# Shaping a minibinder against the PpiC domain of SurA

The target was a PpiC domain of SurA, a periplasmic chaperone of Escherichia coli that assists the biogenesis of outer membrane proteins. Its binding site combined a largely hydrophobic pocket with a rim of loops bearing charged and polar side chains.

Target sequence: VTEVHARHILLKPSPIMTDEQARVKLEQIAADIKSGKTTFAAAAKEFSQDPGSANQGGDLGWATPDIFDPAFRDALTRLNKGQMSAPVHSSFGWHLIELLD

Starting binder, 82 residues: LSRREKVEVIADYFRRIREAIEAGDYDRAFRLFKEMVSMAEKFYEEGVFFDFASTPAFAFAAHKLKDQKGFKEVIRRLRARR

Structure prediction before any mutation:
Amino acid sequence: VTEVHARHILLKPSPIMTDEQARVKLEQIAADIKSGKTTFAAAAKEFSQDPGSANQGGDLGWATPDIFDPAFRDALTRLNKGQMSAPVHSSFGWHLIELLD
Amino acid sequence: LSRREKVEVIADYFRRIREAIEAGDYDRAFRLFKEMVSMAEKFYEEGVFFDFASTPAFAFAAHKLKDQKGFKEVIRRLRARR
């Protein structure tokens, strides 16, 4: 069983944010990261709704992908080292995921 | 405490739990986990619900602590409030 080191940004749809709005917001965040307007860590601290990782730059530590929701796991296992995903919909909500190793 | 401040209390518990797990101190990690659940129950009584059990960070902590004595009862308590 192989552990990976990953980080993520979570937006949860709510009465004030639809699924589409969450996805579009993550697309905006991803663009800002790619252009250098912000970093993944800074965006996670500002926007992520996962209180267990947001203040640590979205860092999830080392874990086997199998502990996560299937959609999150599948997206994570398709990433190359250093790659950030497009927005991913899982049972947790909407994510940007980055494979750190 | 404001809602933002309550979020920061929960986030601080997660950080401390992660640090304990990384140090191999699962007894301390589980004590902190139980304290976090109790604090979340207190916040719920104050009218603030946190759905942190549906997050990847919670999945990580739960996976690392699943063999602790009393873990299933703590999870049952947490889920009964949802």

All effects described here were judged from the interfaces of computationally predicted structures, and neither structures nor outcomes were measured.

On the target, His8, Leu60, Phe68, Phe72, Phe92 and His95 lined the pocket. Beside it lay a nonpolar patch at Ala63 and Ile67, and a rim loop running from Asp50 to Asp59. The starting binder laid its first helix along that rim loop and placed Pro56, at the beginning of its third helix, in the pocket. The binder loop leading into the third helix passed target Lys12 and Asp50.

Each step made one or more substitutions in the running best and was compared with it. Substitutions always refer to the binder.

## The rim loop

In step 1, R15L+T55S was predicted to bind worse than the starting design. Binder Arg15 had rested against target Gln56, while binder Thr55 had touched target Asp50 and formed a hydrogen bond with it. The variant could not be placed reliably on the target, so its new contacts were unknown, and the loss could not be assigned to either substitution.

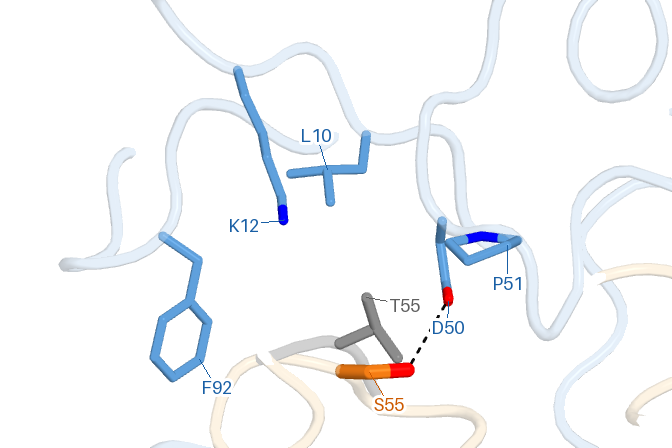
T55S is shown near target Lys12, Asp50 and Pro51, with the old side chain in gray, the new one in orange and target residues in blue. In every panel, a dashed line is a polar contact in that particular model; the description keeps to bonds found in a majority of the models.

Step 2 tried R15H+R18L, which was also predicted to bind worse. Binder Arg18 had formed a salt bridge with target Asp59, hydrogen-bonded to its backbone and leaned on target Leu60. A leucine side chain can make neither polar interaction, and histidine at binder position 15 has less reach toward target Gln56. Either change could have hurt, but the model gave no dependable arrangement to inspect. The starting design remained the running best.

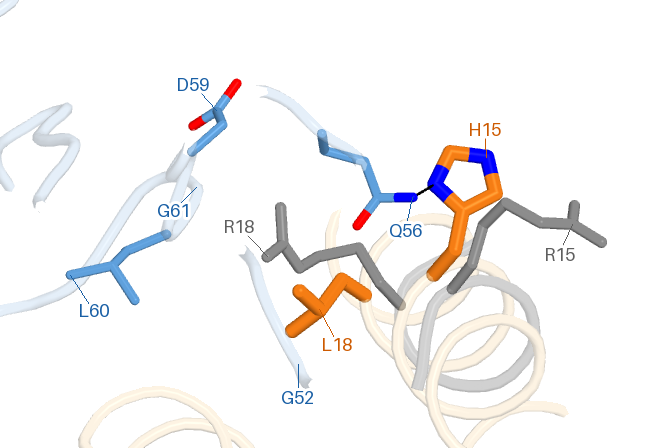
R15H+R18L is shown with target Gln56, Asp59 and Leu60.

## The nonpolar patch and the fourth helix

With F60V in step 3, the design was predicted to bind far better. Binder Phe60 had touched only target Ala63, whereas Val60 lay against target Ala63, Ile67 and Phe68. The smaller side chain thus reached more of the patch. A likely reading is that the aromatic ring was too bulky to settle there, while compact, branched valine fitted closely and kept the contact hydrophobic. F60V was carried forward.

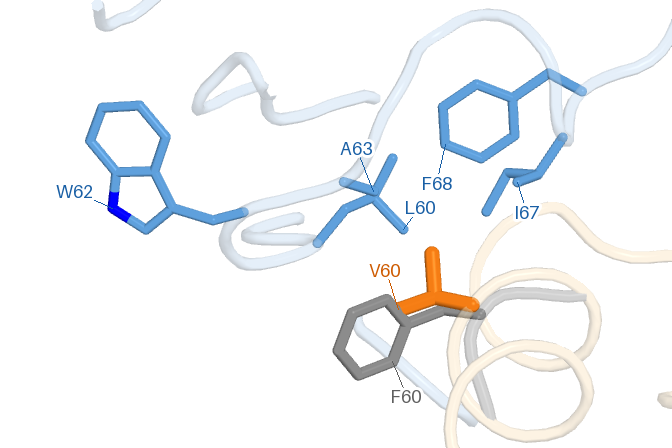
F60V is shown with target Ala63, Ile67 and Phe68.

Step 4 introduced L78A, and the variant was predicted to bind better. Neither leucine nor alanine at this position in the binder's fourth helix made a lasting contact with the target. Elsewhere, the salt bridge between binder Asp51 and target Lys12 disappeared. These contacts did not explain the gain, though a change in how the binder's helices packed together was one possibility. L78A joined F60V in the running best.

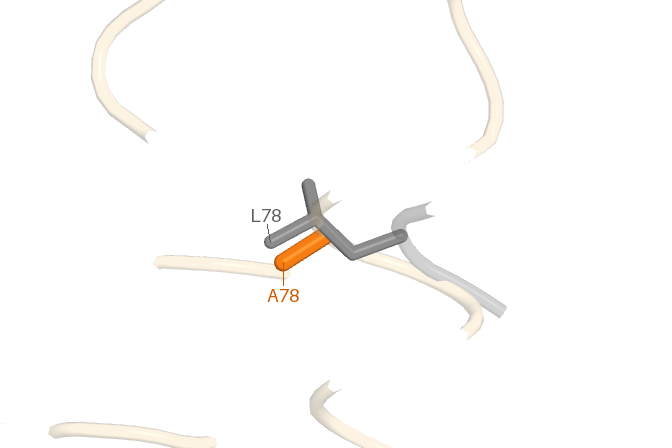
L78A is shown with no target residue close enough to draw.

## The pocket and its entrance

T55S, made alone in step 5, was predicted to bind worse. Like threonine, serine in this binder loop touched target Asp50 and hydrogen-bonded to it, so the contacts showed no obvious loss. Threonine's extra methyl group restricts the local conformation and may have helped hold the hydroxyl in place. Keeping a hydrogen bond does not necessarily keep everything a side chain contributes.

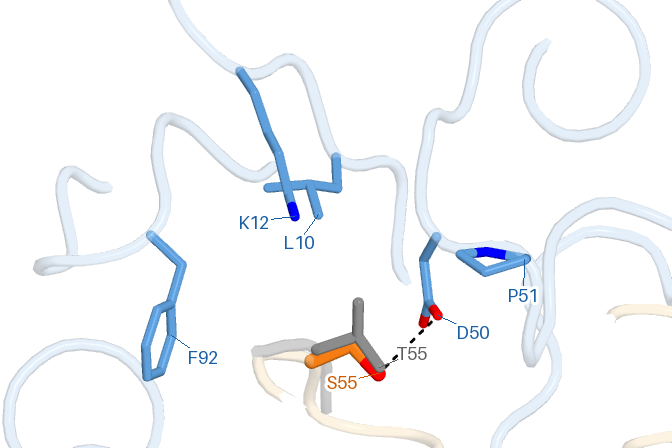
T55S is shown with target Leu10, Lys12, Asp50 and Pro51.

The variant in step 6, P56V, was predicted to bind far worse. Binder Pro56 had nestled among target His8, Leu60, Phe68, Phe72, Phe92 and His95, and the valine variant had no trustworthy placement. Valine is similar to proline in size and is also nonpolar, which suggested that the ring itself mattered. Proline fixes the backbone, suits the start of a helix and stacks well against aromatic side chains.

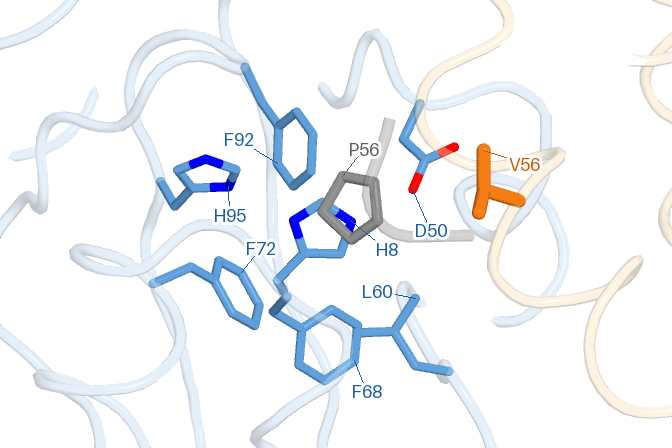
P56V is shown with the variant laid onto the earlier design's pose, among target His8, Leu60, Phe68, Phe72 and His95.

Step 7 made P56H, and this too was predicted to bind far worse. Binder His56 still met target Leu60, Phe68, Phe72 and Phe92, and it added a hydrogen bond to the backbone of target Asp69. However, it lost proline's contacts with target His8 and His95. The new bond apparently could not make up for fitting a larger, more polar ring into a mostly hydrophobic pocket.

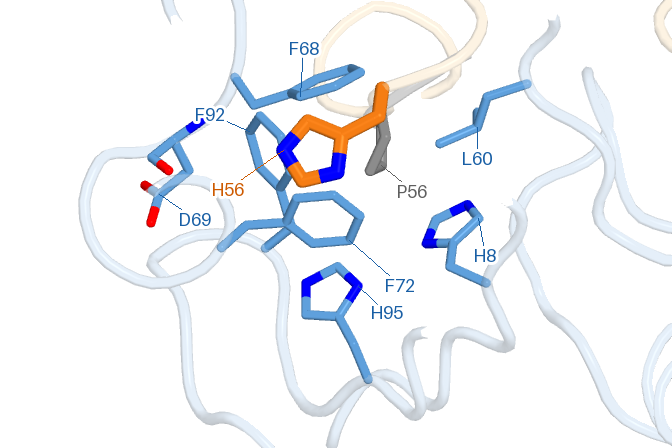
P56H is shown with target His8, Phe68, Asp69, Phe72 and His95.

## The binder's loop and neighboring helices

In step 8, F50I+F52Y was predicted to bind better. Both positions lay in the loop before the binder's third helix. Position 50 had no persistent target contact before or after, and position 52 only grazed target Pro51 with either ring. The visible changes were elsewhere: binder Ile10 came to rest on target Pro51, and binder Asp51 lay against target Lys12 and regained its salt bridge.

The pair may have adjusted how the loop and first helix sat on the target, although neither substitution could be credited alone. Both were carried forward, alongside F60V and L78A.

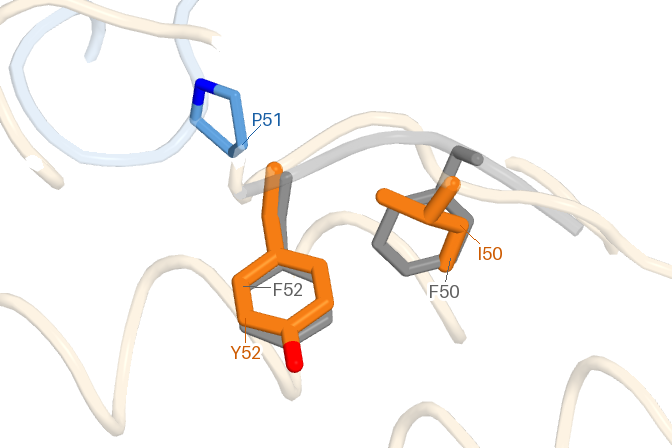
F50I+F52Y is shown with target Pro51.

Step 9 combined I10L+Y52G, giving a design predicted to bind worse. In the binder's first helix, Leu10 lost the contact that isoleucine had made with target Pro51. Binder Gly52, like tyrosine, only brushed that residue. The lost packing could have been responsible, as could a looser loop once glycine replaced an aromatic ring, and this step did not separate the two.

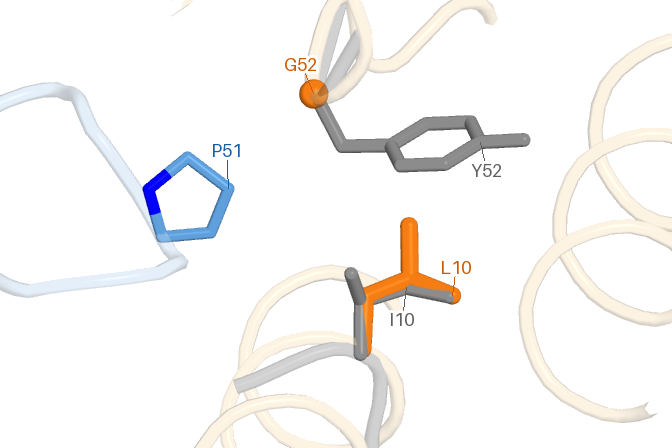
I10L+Y52G is shown with target Pro51.

M39R, in step 10, was predicted to bind about as well as the running best and was not kept. This position in the binder's second helix had no regular contact with the target as either methionine or arginine, so the added charge found no partner across the interface.

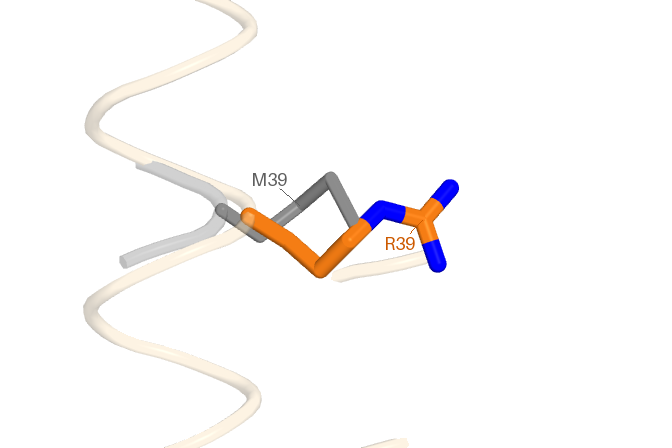
M39R is shown without target residues, as none was near enough.

In step 11, D51H+Y52F left predicted binding about the same, and the running best stood. Binder His51 still lay against target Lys12 but lacked aspartate's salt bridge, while binder Phe52 kept the faint touch on target Pro51. Unless the substitutions offset each other, neither the charge at position 51 nor the tyrosine hydroxyl at position 52 contributed much.

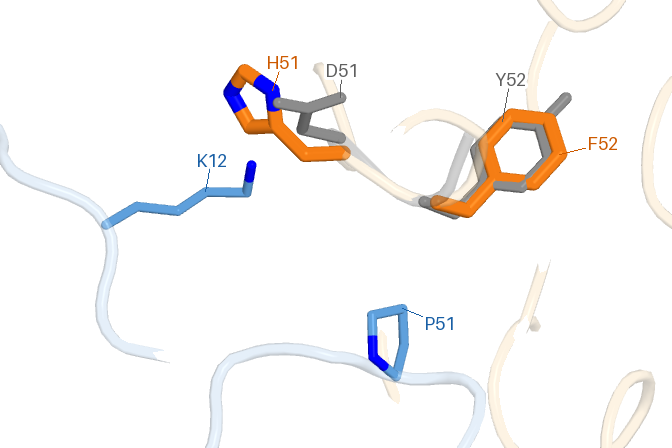
D51H+Y52F is shown with target Lys12 and Pro51.

## The pocket and the surrounding rim

Step 12 tested P56I, which was predicted to bind far worse. In the running best, binder Pro56 contacted target His8, Leu60, Phe68, Phe72 and His95. Isoleucine exchanged the His95 contact for one with target Phe92, and the effects spread to the rim. Binder Ile10 and Phe14 both came away from target Pro51, and binder Arg18 lost its hydrogen bond to the backbone of target Asp59.

Other contacts appeared: binder Arg18 hydrogen-bonded to target Gln56 and leaned on target Asp59, and binder Thr55 met target Pro51. This pattern suggested that the pocket accommodated isoleucine only by shifting the binder into a poorer overall fit.

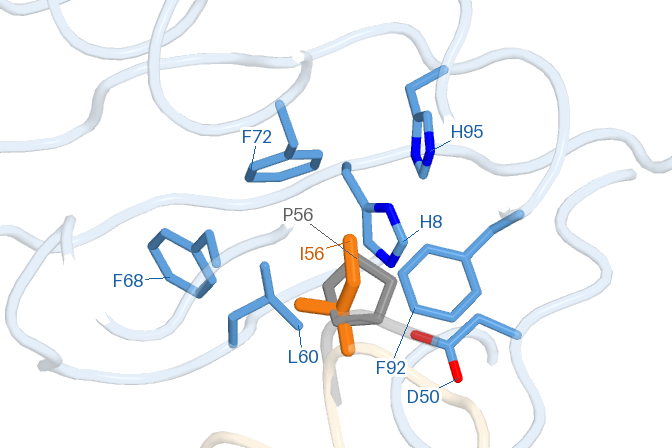
P56I is shown with target His8, Leu60, Phe68, Phe92 and His95.

With I21L in step 13, predicted binding was essentially unchanged, and the substitution was not retained. Neither side chain at this position in the binder's first helix engaged the target consistently. The salt bridge between binder Lys64 and target Glu3 was lost without evident cost, hinting that it carried little of the interface.

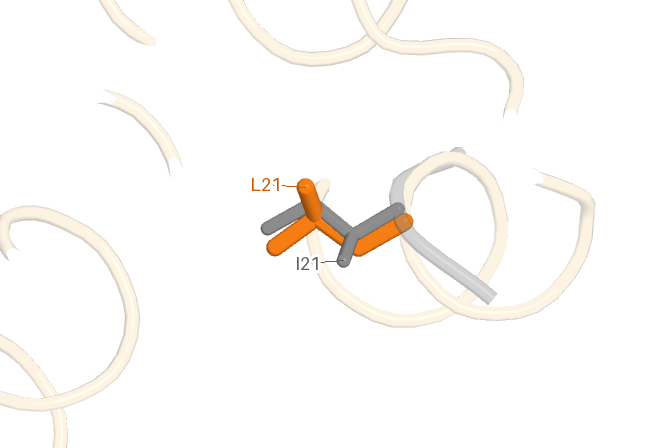
I21L is shown with no target residue within drawing range.

Y52K, in step 14, was predicted to bind worse. Tyrosine and lysine both made only glancing contact with target Pro51, so direct contacts did not account for the difference. An aromatic ring may have supported the binder's loop in a way that flexible, charged lysine could not. That would also fit the earlier paired substitutions, in which the phenylalanine variant held level and the glycine variant fell behind.

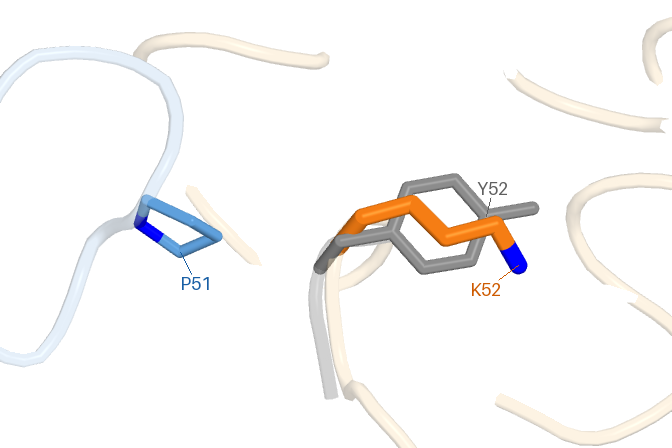
Y52K is shown with target Pro51.

Step 15 repeated P56V on the updated running best, and it was again predicted to bind far worse. This time the variant could be placed, with binder Val56 touching target His8, Leu60, Phe68, Phe72 and Phe92 but missing His95. Binder Ile10 and Phe14 lost target Pro51, and binder Asp51 no longer nestled against target Lys12, although binder Arg18 gained a contact with target Asp59. As with isoleucine, a branched hydrocarbon in the pocket seemed to disturb the fit at the rim.

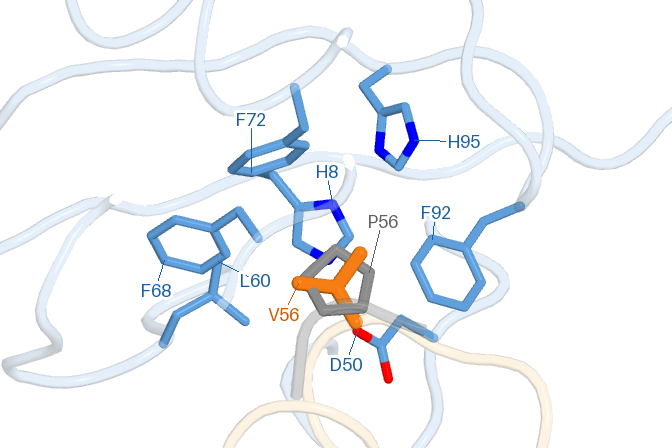
P56V is shown with target His8, Phe68, Phe72, Phe92 and His95.

## The binder's loop, the pocket and the chain end

The D51I variant in step 16 was predicted to bind about as well as the running best and was set aside. Binder Ile51 stayed against target Lys12 but could not form a salt bridge. Lysine offers a hydrocarbon stem as well as a charge, and exposed ion pairs often give little net benefit because water competes for both partners. This may be why both histidine and isoleucine were tolerated here.

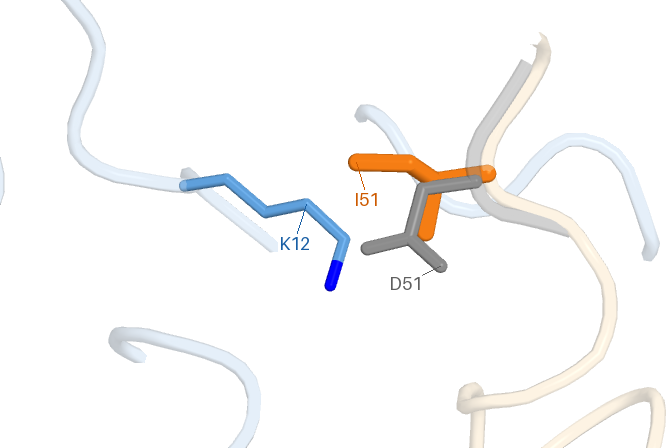
D51I is shown with target Lys12.

Step 17 paired S54V+R82Q, with no appreciable change in predicted binding. The backbone of binder Ser54 had hydrogen-bonded to target Lys12, whereas Val54 instead rested on target Phe92. A nonpolar contact may have compensated for the lost polar one. At the binder's C terminus, neither Arg82 nor Gln82 held on to the target, and the pair was not carried forward.

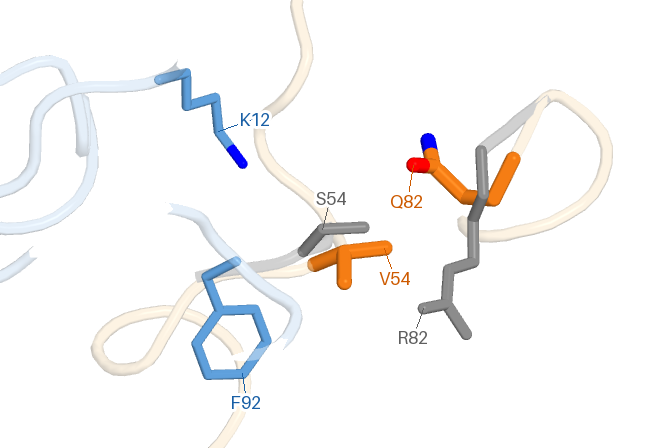
S54V+R82Q is shown with target Lys12 and Phe92.

In step 18, P56T was predicted to bind worse, though the drop was less severe than with valine, isoleucine or histidine. Binder Thr56 kept the contacts with target His8, Leu60, Phe68 and Phe72 and lost the one with His95. It did not bring the changes at the rim seen with valine and isoleucine, which might explain the milder penalty. Even so, it apparently could not reproduce the shape and rigidity of proline's ring.

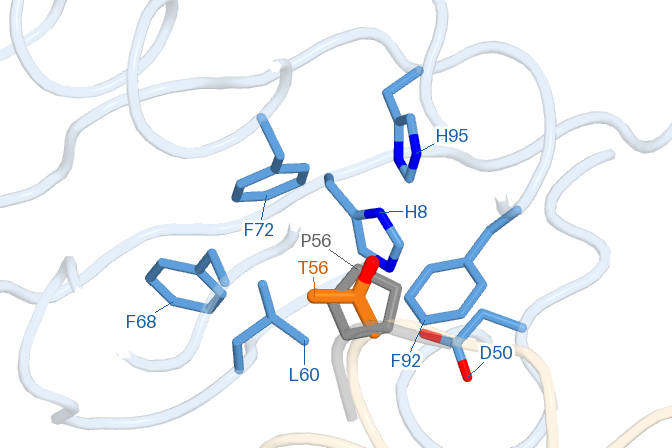
P56T is shown with target His8, Leu60, Phe68, Phe72 and His95.

R82V, in step 19, was predicted to bind much like the running best, which stayed in place. The binder's terminal residue made no sustained target contact as arginine or valine, consistent with its charge having little bearing on the interface.

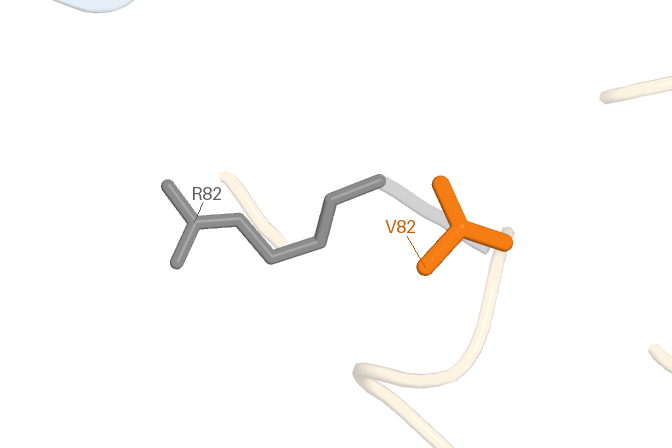
R82V is shown with the old binder laid onto the new pose and no target residue close enough to draw.

## The whole interface

The best design in this ranked series carried F50I+F52Y+F60V+L78A. It was predicted to bind far better than the starting design, and its interface was modelled with confidence.

Final binder sequence: LSRREKVEVIADYFRRIREAIEAGDYDRAFRLFKEMVSMAEKFYEEGVFIDYASTPAFAVAAHKLKDQKGFKEVIRRARARR

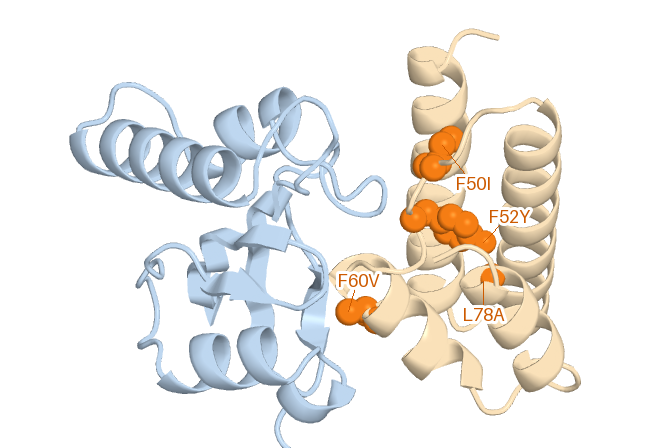
The whole final complex is shown with the target in pale blue, the binder in pale orange and the side chains that differ from the start as orange spheres.

The predictions favored a binder anchored by its third helix, with proline at position 56 in the target's aromatic pocket. Every replacement was predicted to bind worse, and each one that could be placed lost contact with target His95. At binder position 60, compact, nonpolar valine suited target Ala63, Ile67 and Phe68 far better than phenylalanine did. At binder position 55, threonine was preferred to serine for engaging target Asp50, which also accepted a backbone hydrogen bond from binder Ala57.

Along the rim, the favored design covered target Pro51 with the nonpolar binder residues Ile10, Ala11 and Phe14. It also paired binder Arg18 with target Asp59 and hydrogen-bonded binder Glu8 to target Asn55. None of these binder residues was changed alone, so their individual importance remained uncertain. The predictions also favored an aromatic residue at binder position 52, introduced as tyrosine together with Ile50, and alanine at position 78, probably for indirect reasons. The salt bridges to target Lys12 and Glu3 appeared dispensable, and binder positions 21, 39, 51, 54 and 82 tolerated the substitutions tried.

By these predictions, a binder for this site should avoid replacing the pocket proline, trimming Thr55 to serine, putting a bulky ring at position 60 or giving up the aromatic ring at position 52.